Biochemist: The target is human interferon-induced very large GTPase 1 (GVINP1): DKRLFVLSILGLQSSGKSTVLNALFGLQFTVSAGKCTQGAYMQLLKVEETFTEELGFDFVLAVDTEGLRAPEHSNKSKDRDNELVTFVIGLANLTLINIFGENPSEMQDILQIVVQAFLRMKQVKIFPSCLFVHQNVGEATATDQTMDGRRRLEQKLDEMAAIAAEQEQCLDVTCFSDVIRFDVNTHVYYFAHLWDGNPPMAPPNPRYSHNVQQLKSRILMTATQESRGNIMKISDVKSRVQ

The starting nanobody, numbered sequentially along its chain, is: QVQLQESGGGLVQPGSSLRLSCAASGFTFDYYGMHWVRQAPGKGPEWVSSISKSGGYTRYATSVKGRFSISRDNPSKTLYLQMNSLRPEDSAVYYCAAGILYDSSGSPDYRGQGTQVTVSS

In silico complex, binder last:
């Protein structure tokens, strides 16, 4: 039975999350991935046989989701988003939270759902890893002013954690770092504006390519750490999907 | 910016040896498995050999096993291919590549520009 490292990405509809996966792995997620019944698309990527013993896994399962919708006035849409996020976070070893642009209300909605899902995982003693990917930030802003963006994100996550903790009656949670292992300086990646057209038709700018390389290195580091005790078998993942 | 720069190719006679080098920069070399891939004119890419991030595991295509030897030196961020008993069918552009994925489901993360190896009498 083969070992899987599960990497997933979450974000709002039309937020460029498939672009990130394509840049990381050269994937075309629209066609080759298997679809599961919960609105996620999965593609199984075989690790070259030479590497599997040192890495501790045989396959990467890349999970892309139908985009979370911007809030509409339907409770049905929110229930679907909660189910999808909970499923994806519960399945994945590492989840990338894709944030596009700087619209605070759209960011707040997705962060609330994500924080609640992580808190629920903590309650059942599952501790998945998380990285934030903040796309479409101006090149000057991405280089020189990300400290303010990091501080604002940390404050928002802490607020959402406190709200979720009150709702779930979790007395030991006062900030987001109480929910999962998180450091705003090392768990947040900023990506400059990518291109003028649809990927993959447009070439990436050099700053975007650099950010992808940094994220790739972090993903490999995280995958190596996870192989020490958190790697599932293909059969385990199959039963969870069904 | 990632760079993979191959060197050491050339024109040699059958039975000769060559040693290819690939100098890497711009990424965390020690985290990546490495590969040699070759491409002859009019043909698709052919996997030649792979080496794990520590160098402790290696694998070779059947056509080169016993004649070629892959190695790496992580402190100098350099990948090597020692090619012995060269044959005319080994003539190709040789590329080094980095990544844990290689087959048709994904591309290597990075690939160099290549170095030409020509074996003819």
């Amino acid at each position: 039975d083969k070992r899987l490292f599960v990497l997933s990405i979450l974000g709002l509809q039309s937020s460029g999350k498939s672009t990130v996966l394509n840049a990381l792995f050269g994937l075309q997620f629209t066609v080759s991935a298997g679809k599961c019944t919960q609105g996620a698309y999965m593609q199984l990527l075989k690790v070259e046989e030479t590497f599997t013993e040192e890495l501790g896994f045989d396959f990467v399962l890349a999970v892309d989701t139908e985009g979370l919708r911007a809030p509409e006035h339907s409770n049905k849409s929110k229930d679907r988003d909660n189910e999808l996020v909970t499923f994806v976070i519960g399945l994945a070893n590492l989840t990338l939270i894709n944030i596009f642009g700087e619209n605070p209300s759209e960011m707040q909605d997705i962060l609330q759902i994500v924080v609640q899902a992580f808190l629920r995982m903590k309650q059942v003693k599952i501790f998945p890893s998380c990285l934030f990917v903040h796309q479409n930030v101006g090149e000057a802003t991405a280089t020189d002013q990300t400290m303010d963006g990091r501080r604002r994100l940390e404050q928002k996550l802490d607020e959402m954690a406190a709200i979720a903790a009150e709702q779930e009656q979790c007395l030991d949670v006062t900030c987001f770092s109480d929910v999962i292992r998180f450091d705003v300086n090392t768990h947040v990646y900023y990506f400059a504006h990518l291109w003028d057209g649809n990927p993959p038709m447009a070439p990436p700018n050099p700053r975007y390519s650099h950010n992808v390389q940094q994220l790739k290195s972090r993903i490999l580091m995280t995958a190596t750490q996870e192989s020490r005790g958190n790697i599932m078998k293909i059969s385990d993942v199959k039963s969870r999907v069904q | 910016q990632v760079q993979l720069q191959e060197s050491g190719g050339g024109l040699v006679q059958p039975g000769s040896s060559l040693r290819l080098s690939c100098a890497a920069s711009g990424f965390t070399f020690d985290y990546y498995g490495m590969h040699w891939v070759r491409q002859a004119p009019g043909k698709g890419p052919e996997w030649v050999s792979s080496i794990s991030k520590s160098g402790g595991y290696t694998r070779y295509a059947t056509s080169v096993k016993g004649r070629f030897s892959i190695s790496r030196d992580n402190p100098s961020k350099t990948l090597y291919l020692q090619m012995n008993s060269l044959r005319p069918e080994d003539s190709a552009v040789y590329y080094c590549a980095a990544g844990i994925l290689y087959d048709s489901s994904g591309s290597p993360d990075y690939r160099g520009q290549g170095t030409q190896v020509t074996v003819s009498s």

Structural biologist: Every structure and outcome here is predicted, and none comes from a measurement.

Biochemist: What does L101F do in the binder's CDR3?

Structural biologist: Predicted binding is essentially unchanged. Binder L101 rests against target L45, while the larger phenylalanine also reaches F25, K46, V47 and V60. Elsewhere, binder Q1 and K53 gain hydrogen bonds, but R59 loses its salt bridge to target E49, so gains and losses may cancel. The starting design remains the parent, the best design so far, on which the next trial builds.

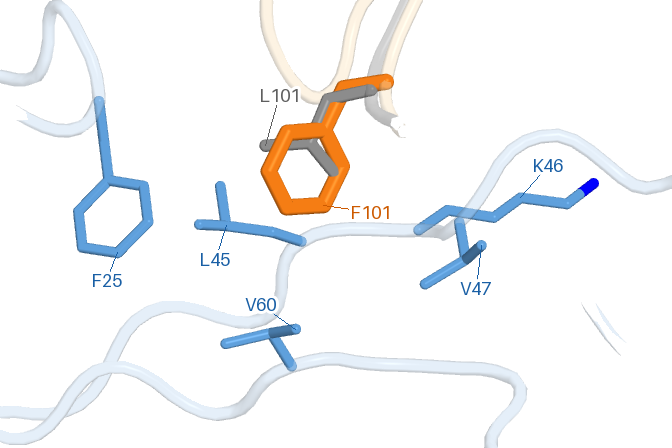
L101F is shown with target F25, L45, K46, V47 and V60, the old side chain in gray, the new in orange and the target residues in blue. Throughout, dashed lines are the polar contacts of just the one model drawn; a bond that most other predictions lack is treated as absent in the text.

Biochemist: What about G33W/D109W, in CDR1 and CDR3?

Structural biologist: The modelled interface deteriorates sharply. In the parent, binder G33 just grazes target F51, and binder D109 lies at the edge of target L24 and K216. With both tryptophans, the nanobody cannot be placed reliably. There may be too little room for such large rings, but this trial cannot separate their effects.

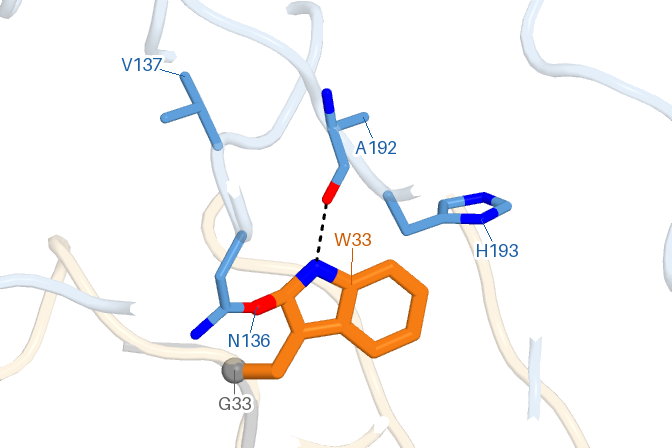
G33W is shown on superimposed binders, with target N136, V137, A192 and H193.

Biochemist: And K53R/R59N/Y102T, across CDR2 and CDR3?

Structural biologist: Predicted affinity increases, and this becomes the parent. Binder Y102 only brushes target E48, whereas T102 lies against K46 and E48 and forms a backbone-to-backbone hydrogen bond with K46. Binder S105 also bonds to that residue's backbone. Threonine favors extended conformations, which may suit pairing with this target strand.

Binder R53 keeps the backbone hydrogen bond to target E54, shifts its packing to L55 and bonds to T224. Binder N59 gives up the salt bridges to target E48 and E49 and simply touches T50. No single substitution can take the credit.

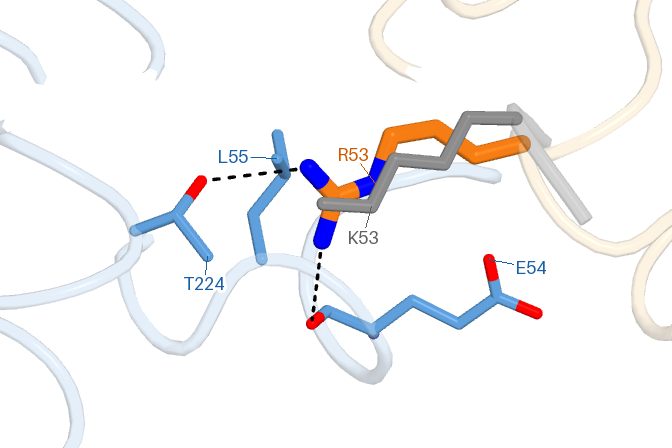
K53R is shown with target E54, L55 and T224.

Biochemist: What happens with R53K alone?

Structural biologist: Predicted affinity stays about level, and the parent is kept. Lysine loses the contacts with target L55 and T224 but retains the backbone hydrogen bond to E54, while binder Q1 and T28 gain hydrogen bonds elsewhere. That suggests the backbone matters more here than the choice between two basic side chains.

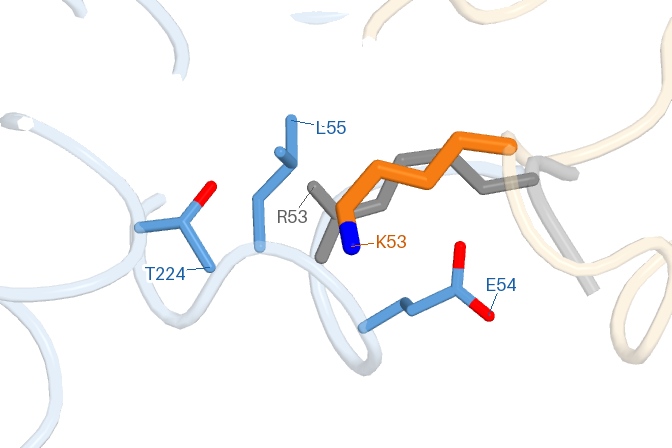
R53K is shown with target E54, L55 and T224.

Biochemist: How does D30S/R53K/S107E fare, with a substitution in each CDR?

Structural biologist: It is predicted to bind more weakly and is not kept. The nanobody adopts a different pose, with its K53 leaving target E54 for salt bridges with E154 and D158. Binder positions 30 and 107 have no lasting contact before or after, so their contacts do not explain the move. Since R53K alone is tolerated, the other substitutions or the combination are the likelier cause.

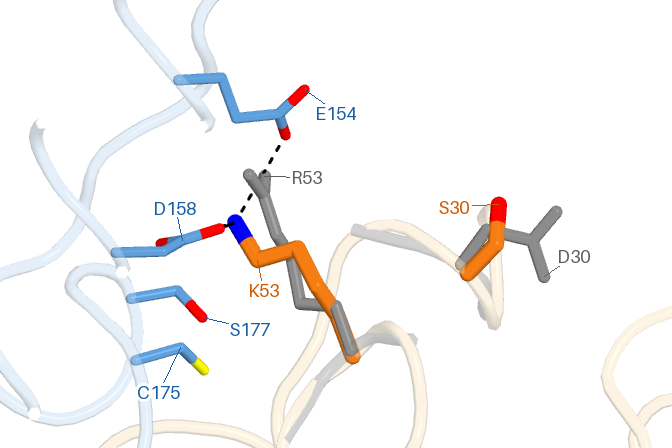
R53K and D30S are shown on superimposed binders, with target E154, D158, C175 and S177.

Biochemist: What about T28E/N59S/K77N, in CDR1, CDR2 and the framework?

Structural biologist: Predicted binding is effectively unchanged, so the parent stays. The hydroxyl of binder S59 hydrogen-bonds to target T50, where asparagine only makes contact. Binder E28 skims target Q213 and S217, and framework position 77 stays out of the interface. Other small contacts trade off: binder Y32 gains a bond to target S217, for example, while binder S105 loses its bond to target K46.

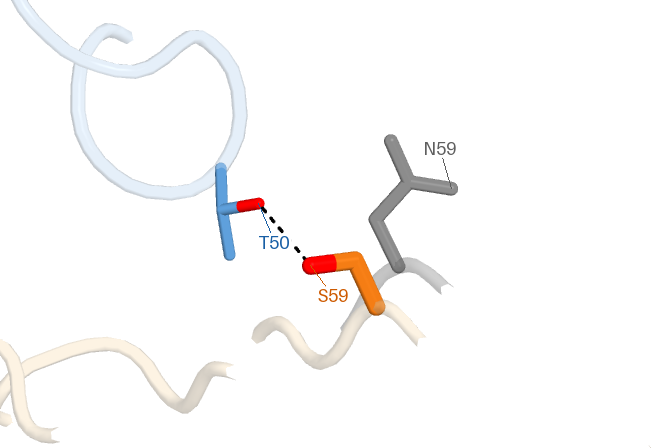
N59S is shown with target T50.

Biochemist: And G33L on its own?

Structural biologist: Predicted binding is greatly reduced. The parent's glycine sits just within reach of target F51, and with leucine there is no dependable pose. This time position 33 is isolated. I infer that a bulky side chain either crowds the interface or distorts CDR1, even with a hydrophobic partner nearby. Glycine stays.

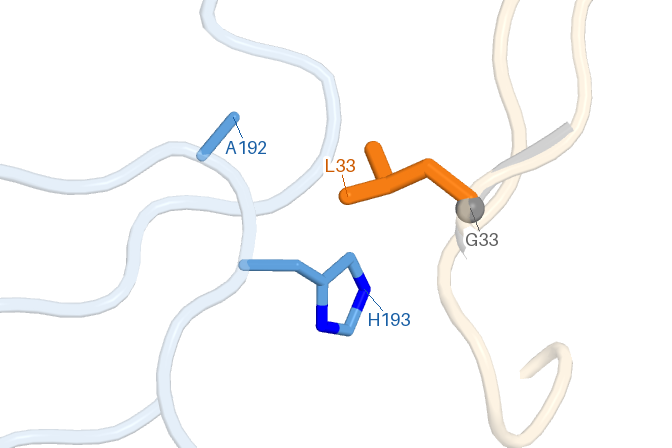
G33L is shown on superimposed binders, with target A192 and H193.

Biochemist: What comes of N59R/A98R/L101F, in CDR2 and CDR3?

Structural biologist: The modelled interface improves slightly, giving a new parent. Binder R59 recovers the salt bridges to target E48 and E49 and the hydrogen bond to T50, a natural match for that acidic stretch. Binder R98 reaches target Q213 with a hydrogen bond that alanine's side chain cannot offer, though it brings positive charge close to target K216.

Binder F101 extends the leucine's contacts with target L45 and V47 to F25, K46 and V60, while binder I100 loses touch with target F51 and L55. L101F alone makes no clear difference in the starting design, so the gain belongs to the set.

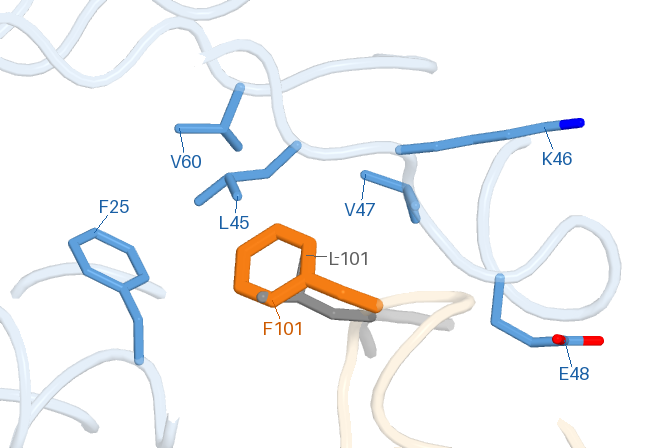
L101F is shown with target F25, L45, K46, V47, E48 and V60.

Biochemist: What does T28E/S107R do, in CDR1 and CDR3?

Structural biologist: There is no appreciable change in predicted affinity. Neither position holds a consistent contact with the target, before or after, so the new charges presumably face solvent. Neither substitution is carried forward from this trial.

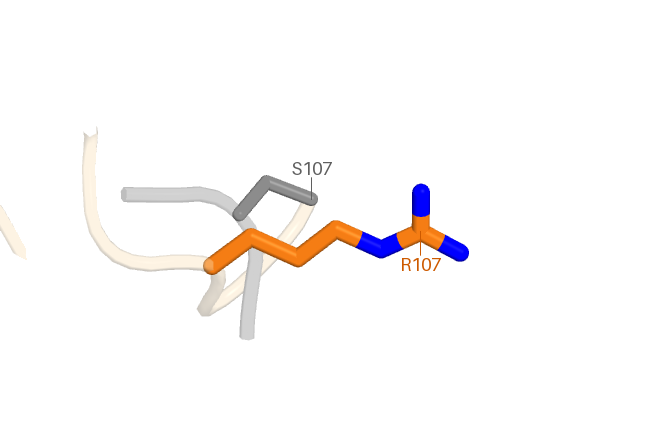
S107R is shown, with no target residue near enough to draw.

Biochemist: And T28E/R53K/P108F, across the three CDRs?

Structural biologist: Predicted affinity decreases steeply, and the parent stands. No trustworthy pose emerges. In the parent, binder R53 bonds to target E54 and T224, while binder T28 and P108 make no stable contact. T28E and R53K are each tolerated in earlier trials, so suspicion falls on P108F. Replacing a rigid proline could reshape CDR3, but the trial does not isolate that.

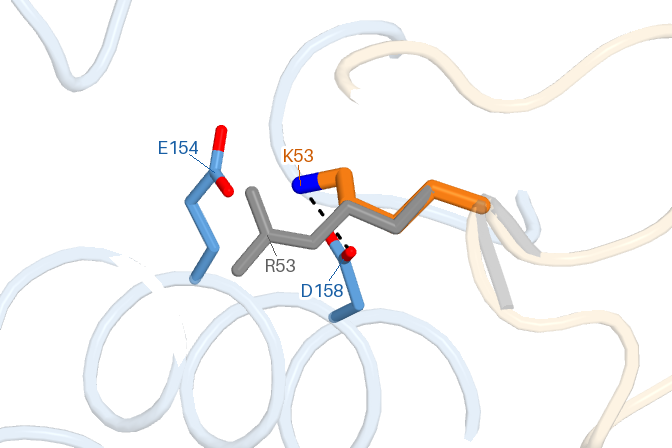
R53K is shown on superimposed binders, with target E154 and D158.

Biochemist: How about R53K/S104E/S107R/P108F, in CDR2 and CDR3?

Structural biologist: This design is predicted to bind slightly more tightly and becomes the parent. Binder R107 now lies against target L27, a contact the serine lacks, perhaps using the hydrocarbon part of its long side chain. Binder K53 keeps the backbone hydrogen bond to target E54 but loses the bond to T224. Binder positions 104 and 108 have no persistent contact either way. F108 is therefore acceptable in this company, which suggests that the CDR3 substitutions act together on the loop's shape.

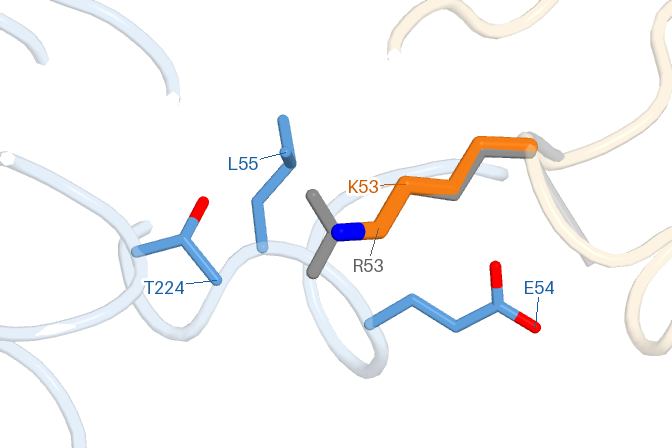
R53K is shown with target E54, L55 and T224.

Biochemist: What follows from T28E/D30S in CDR1?

Structural biologist: Predicted binding is about the same, and the parent is retained. The pair moves a negative charge along the loop, between positions that do not engage the target in either design.

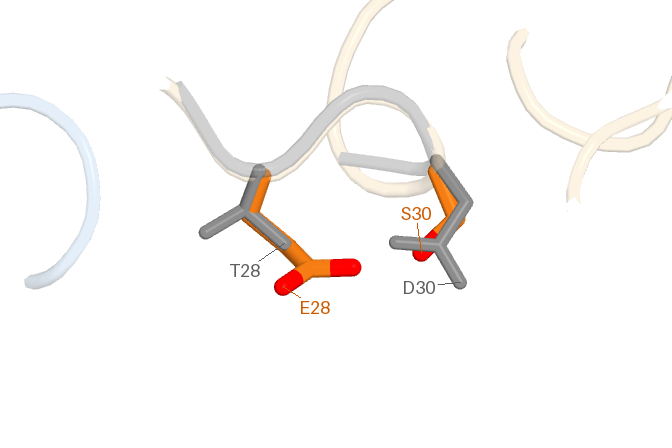
T28E and D30S are shown, with no target residue near enough to draw.

Biochemist: And T28E/D30S/F108P?

Structural biologist: The modelled interface deteriorates severely, leaving no reliable placement, and the parent stays. None of these positions has a steady target partner in the parent, so direct contacts offer no explanation. Because T28E/D30S alone is neutral, the comparison points to F108P. Proline is acceptable in earlier parents, so its effect seems to depend on the surrounding sequence.

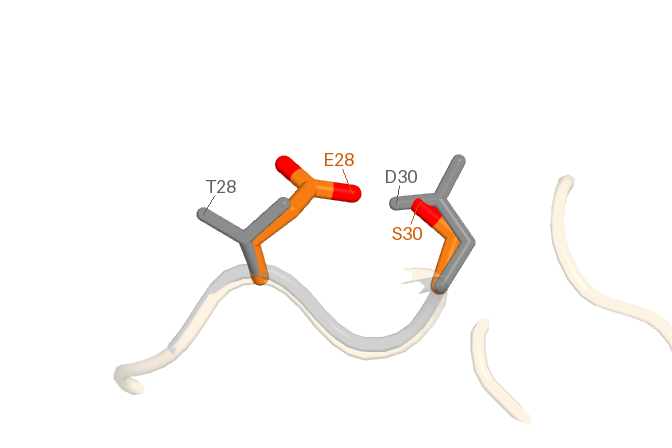
T28E and D30S are shown on superimposed binders, with no target residue near enough to draw.

Biochemist: What does R107S do by itself in CDR3?

Structural biologist: Predicted binding is strongly reduced, so arginine stays. The substitution removes the side chain that meets target L27, and the nanobody no longer settles into a convincing pose. Yet serine serves in earlier parents, and T28E/S107R brings no gain beside P108. Both designs that pair S107 with F108 fare badly, so I infer that the altered loop depends on R107, possibly for its shape as well as the contact.

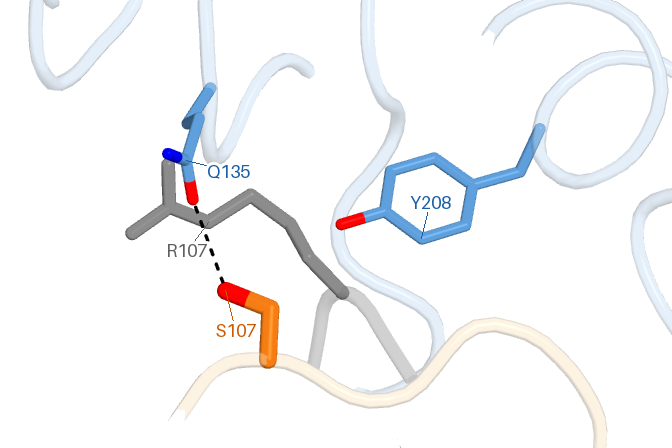
R107S is shown on superimposed binders, with target Q135 and Y208.

Biochemist: Which design is best overall?

Structural biologist: The one from the R53K/S104E/S107R/P108F trial: QVQLQESGGGLVQPGSSLRLSCAASGFTFDYYGMHWVRQAPGKGPEWVSSISKSGGYTRYATSVKGRFSISRDNPSKTLYLQMNSLRPEDSAVYYCARGIFTDESGRFDYRGQGTQVTVSS

It differs from the start by A98R/L101F/Y102T/S104E/S107R/P108F, all in CDR3, since positions 53 and 59 are back to their original residues. It is predicted to bind far more tightly than the starting design, although confidence in the modelled interface is only moderate.

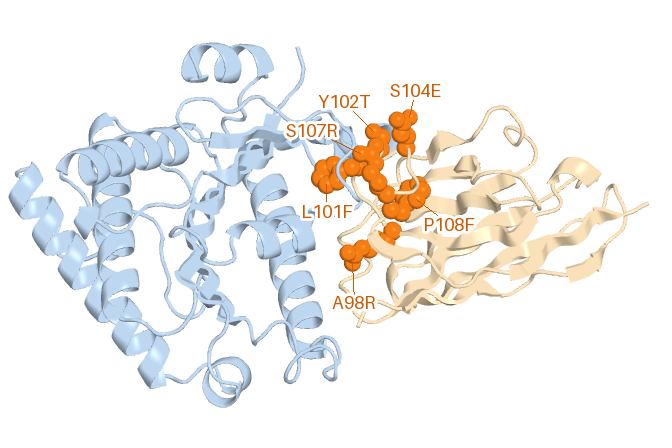
The whole final complex is shown with the target in pale blue, the binder in pale orange and the side chains that differ from the start as orange spheres.

Biochemist: What does this target want from a binder?

Structural biologist: The predictions favor a polar CDR2 against the target's acidic stretch. Binder S52, S54 and the backbone at 53, whether lysine or arginine, hydrogen-bond to target E54. Binder R59 pairs with target E48 and E49, though smaller polar residues are tolerated in its place.

In CDR3, they favor backbone pairing of I100 and T102 with target E48 and K46, respectively, and a hydrophobic side chain at 101 over the patch around target L45. Along the target helix from Q213 to M221, binder Y31, Y32 and Y110 supply aromatic contacts, R98 a hydrogen bond, and D109 a salt bridge to target K216.

They also favor keeping binder R107 and F108 together in the final loop, and disfavor reverting either or putting a bulky residue in place of G33. The substitutions tried at binder positions 28, 30 and 77 show no predicted benefit.